# Design review: a nanobody against a thioredoxin homolog

The target was a thioredoxin homolog, possibly a single domain of the full protein.

Target sequence: MKQIHTYDELQTFLQKNEKALIYVMTTGCTVCHADYPKVKDIVANTHIPSIYLLADKIPEAAGQLSLFSSPVVILFNHEKEYHRQARILDFDMLKLRISQLLQEY

The binder was a nanobody (VHH) of 121 residues.

Starting sequence: QWQLVESGGGLVQAGGSLRLSCTASGFTISSRDMAWYRQTAGNEREWVAFINTGGDAGYAKSVKGRFTISRDNAKNTVYLQMNSLKPEDTAVYYCATDRDEDGYFSAYPYWGQGTPVTVSS

The two are predicted to dock like this:
């Protein structure tokens, strides 16, 4: 997963990818680092376009997407939020929601 | 029971200033990111400002340079200093934070009741 550093990069990524996953971390978040390999494996197996960001380093993204905690995973369909989980991630649900998203259209 | 109570709204002439306050009860803000949003009739809520626990702040393009978010953890209060107000700043202003309810965490923010601001031309 590629890291982005600005809200403009996030907007560009969403514009270029109709179906996308955003993984949100914060600096020093132990759970975020423990969950990162699990999200990365799901992304690799499903081929969904994905990026990650540090919400504490991008306050504009935190405000625009209401990122008040970490980790957060968000699925987008045509730049609109499709699914969101925060803090305690359900990886079985995430796999299911990605499968559903990729079947849309 | 969690509460966020916004205050300090009112009627002000264009070019004027207001200071909004948001006081939390039932929880402490010291370990929480805080934000201000605003809403006009018939429109979706618009982000205004965000402040993390470390005091780093971000602002929407439309208010940057005019508004300042700050926090006073000892008073359990977040502020929005609004300077050089314009009629397009007219809205109901809400403070927000994460939602953490007894073992169930929502991915969506918890909102206060709102304080109305009217900027006359």
């Amino acid at each position: 997963m590629k890291q982005i550093h600005t809200y403009d990069e996030l907007q560009t990524f969403l514009q270029k990818n109709e179906k996308a996953l955003i993984y949100v971390m914060t600096t020093g978040c132990t759970v975020c680092h423990a969950d990162y390999p699990k999200v990365k494996d799901i992304v690799a197996n499903t081929h969904i376009p994905s990026i990650y960001l540090l919400a504490d380093k991008i306050p504009e993204a935190a405000g625009q997407l209401s990122l008040f905690s970490s980790p957060v995973v968000i699925l987008f369909n045509h730049e609109k939020e499709y699914h969101r989980q925060a803090r305690i991630l359900d990886f079985d649900m995430l796999k299911l929601r990605i499968s559903q998203l990729l079947q849309e259209y | 029971q969690w509460q966020l109570v916004e205050s300090g709204g009112g009627l002000v002439q264009a070019g004027g200033s207001l200071r909004l306050s948001c006081t939390a009860s039932g929880f402490t803000i010291s370990s929480r990111d805080m934000a201000w949003y605003r809403q006009t009739a018939g429109n979706e809520r618009e982000w205004v400002a965000f402040i993390n626990t470390g005091g780093d702040a971000g602002y929407a393009k439309s208010v940057k340079g005019r508004f300042t978010i700050s926090r006073d953890n000892a008073k359990n209060t977040v502020y929005l200093q609004m300077n050089s107000l314009k009629p397009e700043d007219t809205a109901v202003y809400y403070c927000a934070t994460d939602r953490d309810e007894d073992g169930y965490f929502s991915a969506y923010p918890y909102w206060g009741q709102g304080t109305p601001v009217t900027v006359s031309s």

The site on the target comprised helical residues between D56 and Q64, a loop from S66 to S69, strand residues between E81 and A86, and the loop residue R87. Both chains are numbered sequentially, without an antibody numbering scheme. All structures and outcomes here were computed, and none was measured. Each variant was built on the best design so far, called the working design, and compared with it.

## CDR3 and CDR1

Taken together, S106->V and Y108->G appeared to disfavor predicted binding strongly. In the binder's CDR3, S106 had made no stable contact, while Y108 had hydrogen-bonded to target E81 and lain against target R84. The variant could not be placed reliably on the target. Losing the tyrosine ring was a plausible cause, but the two edits were not separated.

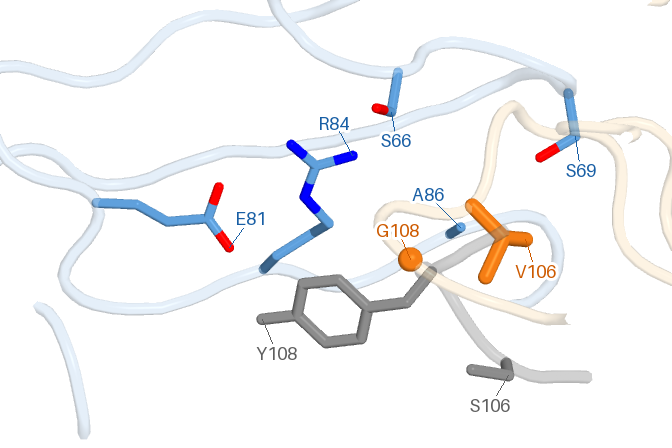
Y108->G and S106->V, laid onto the earlier pose, with old side chains in gray, new ones in orange, and target S66, S69, E81, R84 and A86 in blue. In every panel, a dashed line is a polar contact in that particular model; the text counts only contacts that most of the models share.

Next came R32->L with A107->V, which badly hurt predicted binding. R32 in CDR1 had no lasting partner on the target, whereas A107 in CDR3 had rested on target R84. No dependable pose emerged. A branched valine may have crowded the strand, though either edit could have been responsible.

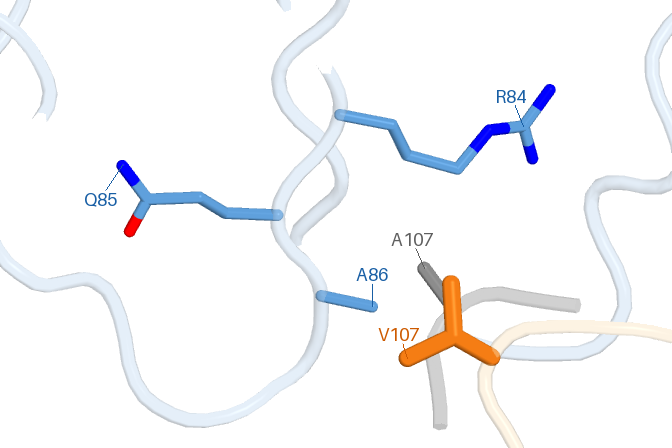
A107->V beside target R84, Q85 and A86.

For R32->D alone, binding was expected to fall sharply, and the pose was again uncertain. Since the arginine had made no steady contact, direct interactions did not explain the loss. It may have mattered for the shape of CDR1 or for the local charge.

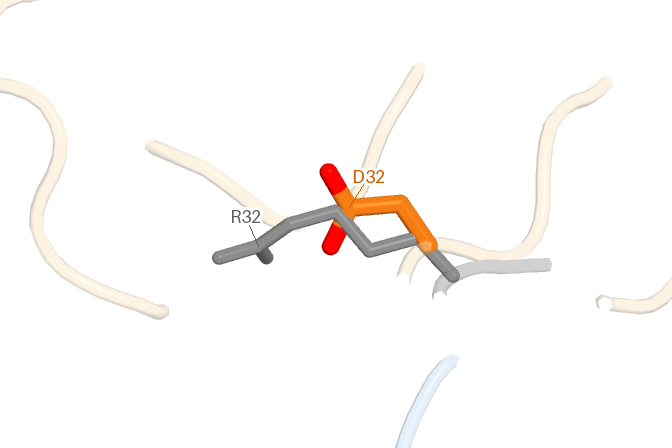
R32->D, with no target residue near enough to draw.

The predicted verdict on D33->Y with D100->E was much weaker binding. Binder D33 had only grazed target L67 and F68, and D100 in CDR3 had formed a salt bridge with target R87. Tyrosine added considerable bulk, while glutamate kept the charge on a longer arm. With no trustworthy pose, their effects could not be traced, and the starting sequence remained the working design.

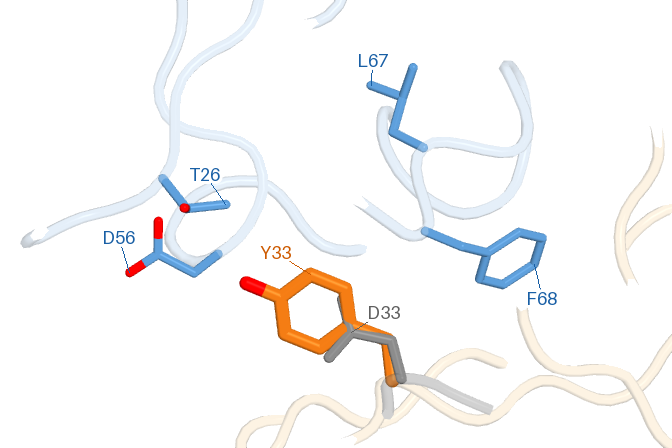
D33->Y with target T26, D56, L67 and F68.

## Around the target's S66–S69 loop

Once D33->P was introduced, the binder was predicted to bind more tightly, and the edit was kept. Where aspartate had brushed the target loop, proline packed against F68. Its compact, nonpolar ring probably suited the aromatic surface better than a carboxylate, and it may also have stiffened CDR1.

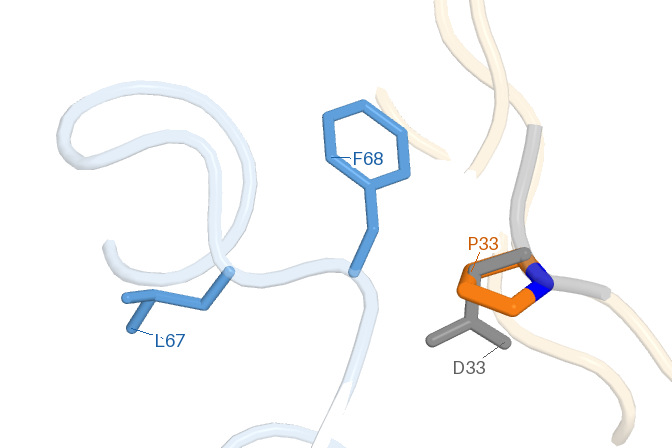
D33->P beside target L67 and F68.

Taken on its own, F50->Y in CDR2 appeared to favor predicted binding, and it joined the working design. The ring retained its packing against target P59, A62, G63 and F68, and the new hydroxyl hydrogen-bonded to the backbone of target L67. The gain likely came from adding a polar interaction without giving up the existing fit.

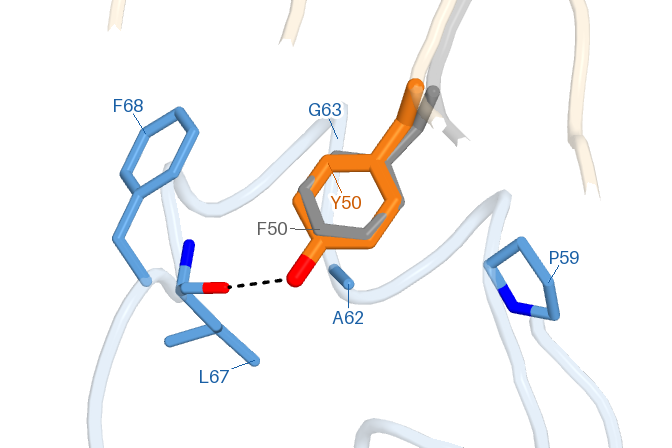
F50->Y among target P59, A62, G63, L67 and F68.

The next variant paired M34->L with D98->R. It helped predicted binding, and both edits were carried forward. Binder position 34, in CDR1, only skimmed target F68 before and after. In CDR3, D98 had packed against F68 and by this stage formed a salt bridge with target R87; arginine gave up that bridge and lay against both F68 and S69. The contact changes were at position 98, but neither edit could be credited alone.

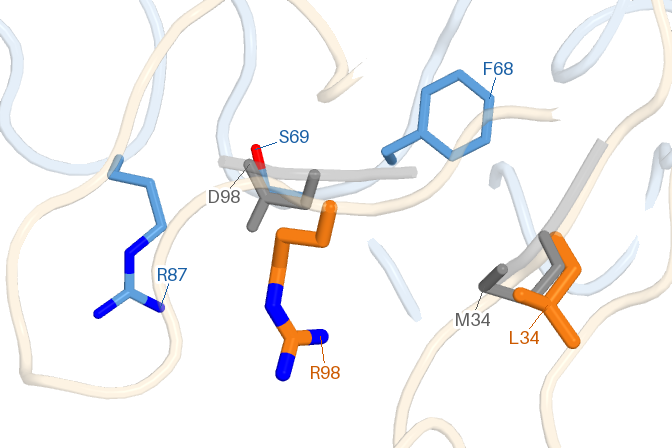
D98->R and M34->L with target F68, S69 and R87.

For Y50->F with R98->D, binding was expected to fall, so the working design was unchanged. This double reversion restored the salt bridge to target R87, but lost the hydrogen bond to the L67 backbone and the packing on S69. The result agreed with the earlier benefit of the tyrosine hydroxyl, without isolating position 98.

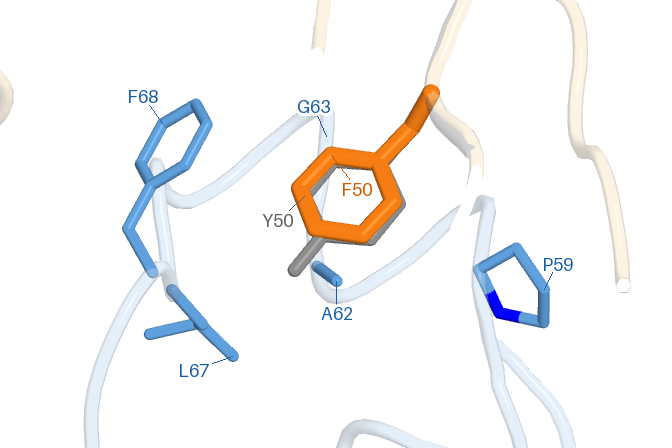
Y50->F among target P59, A62, G63, L67 and F68.

The verdict on T97->W in CDR3 was weaker predicted binding, and the edit was dropped. Threonine and tryptophan both made only glancing contact with target F68, so the larger ring gained no packing. The contacts did not explain the decline, although strain within the binder was possible.

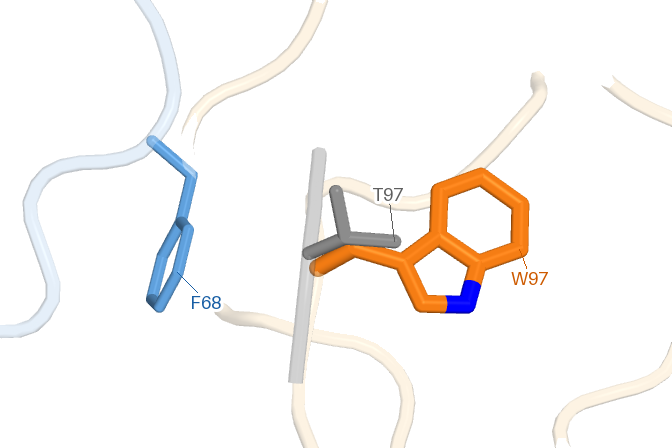
T97->W near target F68.

## The target's strand and F68

With Y108->N in place, the binder was predicted to hold the target more loosely, and tyrosine was retained. In the working design, Y108 now only brushed target E81 and R84. Asparagine made no stable contact, and the backbone hydrogen bond from binder A107 to target R84 disappeared as well. The tyrosine may therefore have helped to position its neighbor along the strand.

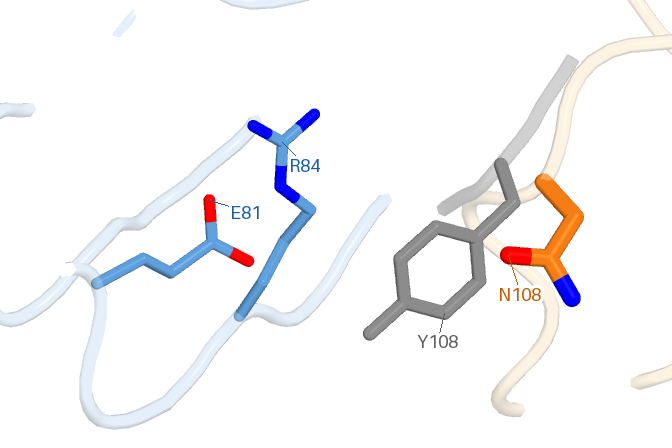
Y108->N with target E81 and R84.

By itself, P33->L appeared to disfavor predicted binding strongly. Proline had sat against target F68, whereas the leucine variant had no reliable pose and was set aside. Nonpolar character alone was evidently insufficient, which pointed to proline's small size or its constrained backbone.

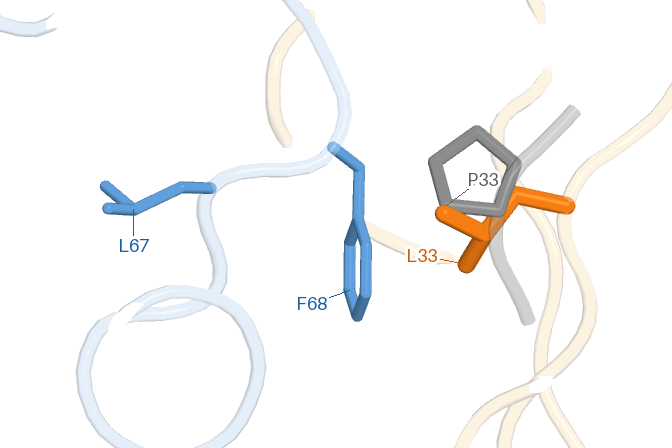
P33->L beside target L67 and F68.

R98->G came next and left predicted binding about the same, so R98 stayed. Packing on target F68 and S69 shrank to a light touch on F68. Binder Y37 also lost its packing on F68, and A107 its backbone hydrogen bond to target R84, while binder F105 gained contact with target A86. These changes did not readily explain an even result, but the arginine side chain seemed dispensable.

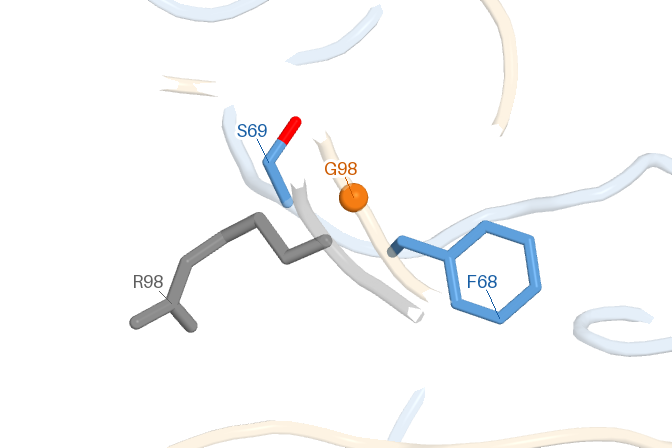
R98->G with target F68 and S69.

## CDR2 and the target's helical residues

For the binder edits D56->K and P109->Y, binding was expected to fall steeply, and neither was kept. Binder D56 had lightly touched the target's own D56 and P59; lysine packed on P59 and hydrogen-bonded to the backbone of target K57. In CDR3, tyrosine exchanged proline's contact with target F68 for packing and a hydrogen bond at S66.

The changes spread further. Binder Y37 lost both its hydrogen bond to the target G63 backbone and its contact with F68. Binder R98 left target S69 for the like-charged R84, and binder K61 gained a salt bridge with target D8. The new contacts apparently could not offset the disruption around F68, though the cost could not be assigned to one edit.

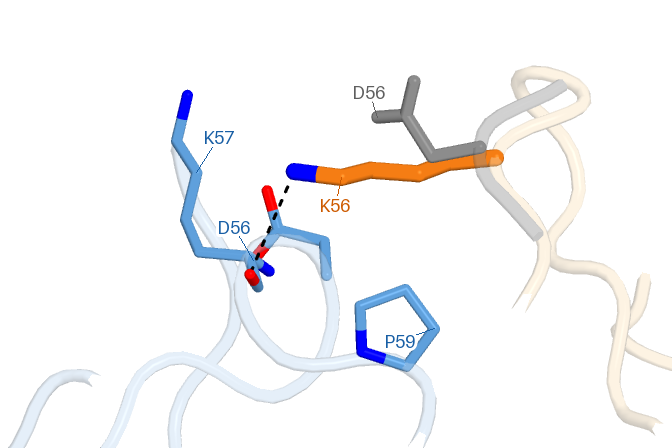
Binder D56->K with target D56, K57 and P59.

The predicted verdict on A57->W was much poorer binding, and alanine stayed. It had just reached target P59, while tryptophan found no steady partner. Binder Y50 lost its packing on P59 and its bond to the L67 backbone, and binder N52 lost its hydrogen bond to the backbone of target D56. The bulky ring probably disturbed the seating of CDR2.

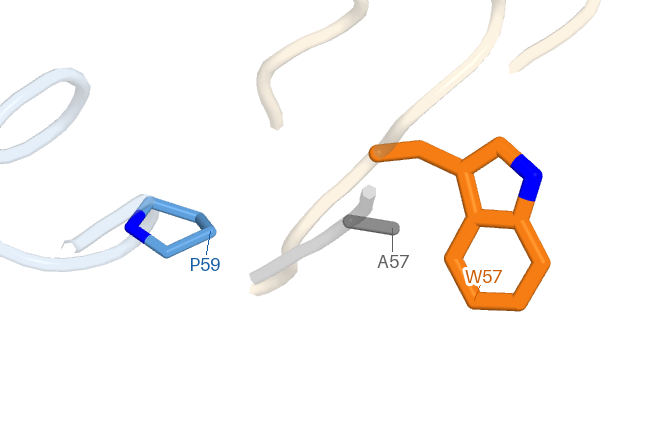
A57->W near target P59.

## Across the three CDRs

Once P33->Y was made, the binder was predicted to bind far more loosely, and the variant was discarded. Proline's packing on target F68 gave way to an uncertain pose. As with leucine, a larger and less constrained residue seemed a poor fit, suggesting that tyrosine here could also have accounted for the earlier result with D100->E.

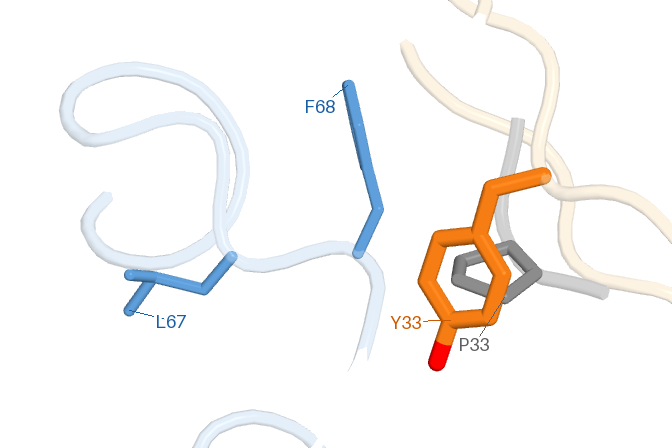
P33->Y beside target L67 and F68.

Taken alone, F105->Q in CDR3 appeared neutral for predicted binding and was not carried forward. Phenylalanine had leaned on target R87, and glutamine made no lasting contact. That packing therefore seemed to contribute little.

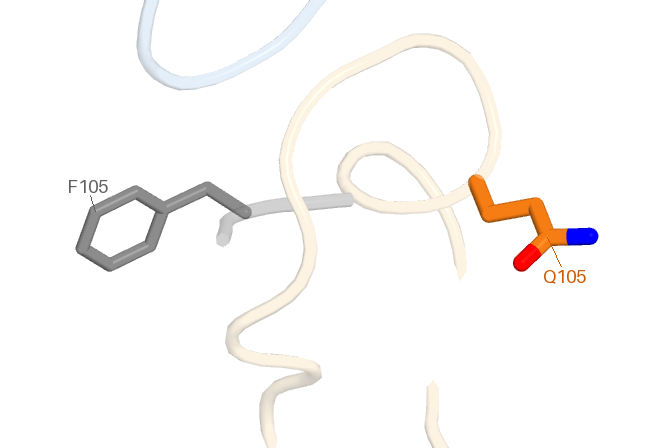
F105->Q, with the old binder laid onto the new pose and no target residue near enough to draw.

As for binder D56->I, it did not appreciably change predicted binding, and the working design stood. Light contact with target D56 and P59 became packing on P59, and the backbone of binder D100 gained a hydrogen bond to target R87. The added contacts brought no clear benefit, perhaps because they lay at the margins of the interface.

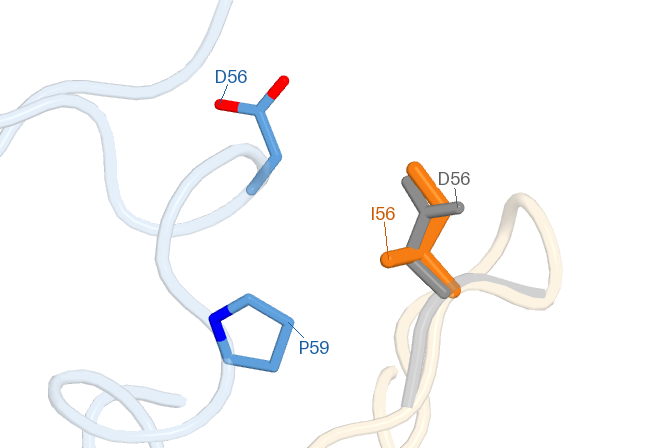
Binder D56->I with target D56 and P59.

## The interface as a whole

The best design carried D33->P, M34->L, F50->Y and D98->R. It was predicted to bind far better than the starting design, with a confidently modelled interface.

Final sequence: QWQLVESGGGLVQAGGSLRLSCTASGFTISSRPLAWYRQTAGNEREWVAYINTGGDAGYAKSVKGRFTISRDNAKNTVYLQMNSLKPEDTAVYYCATRRDEDGYFSAYPYWGQGTPVTVSS

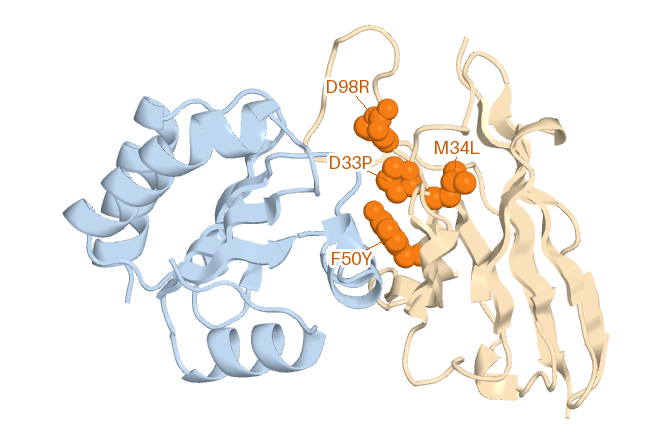
The final complex, with the target in pale blue, the binder in pale orange and the side chains that differ from the start as orange spheres.

The predictions favored a binder that closely surrounded target F68, here with P33, A35, Y37, Y50, R98 and P109. Proline was the best residue tried at 33, and tyrosine was preferred at 50, where it combined aromatic packing with a bond to the target backbone. In the framework, Y37 hydrogen-bonded to target G63 and S66, and W47 covered target E60, G63 and Q64. On the flanks, binder N52 bonded to the backbone of target D56, and binder A107 held target R84, apparently supported by Y108.

The predictions tolerated glycine at binder position 98, glutamine at 105 and isoleucine at 56. They disfavored bulky residues at 33, 57 and 97, aspartate in place of R32, and the loss of Y108. Overall, they favored compact packing around F68 and intact hydrogen bonds to the target backbone over extra contacts at the edge of the site.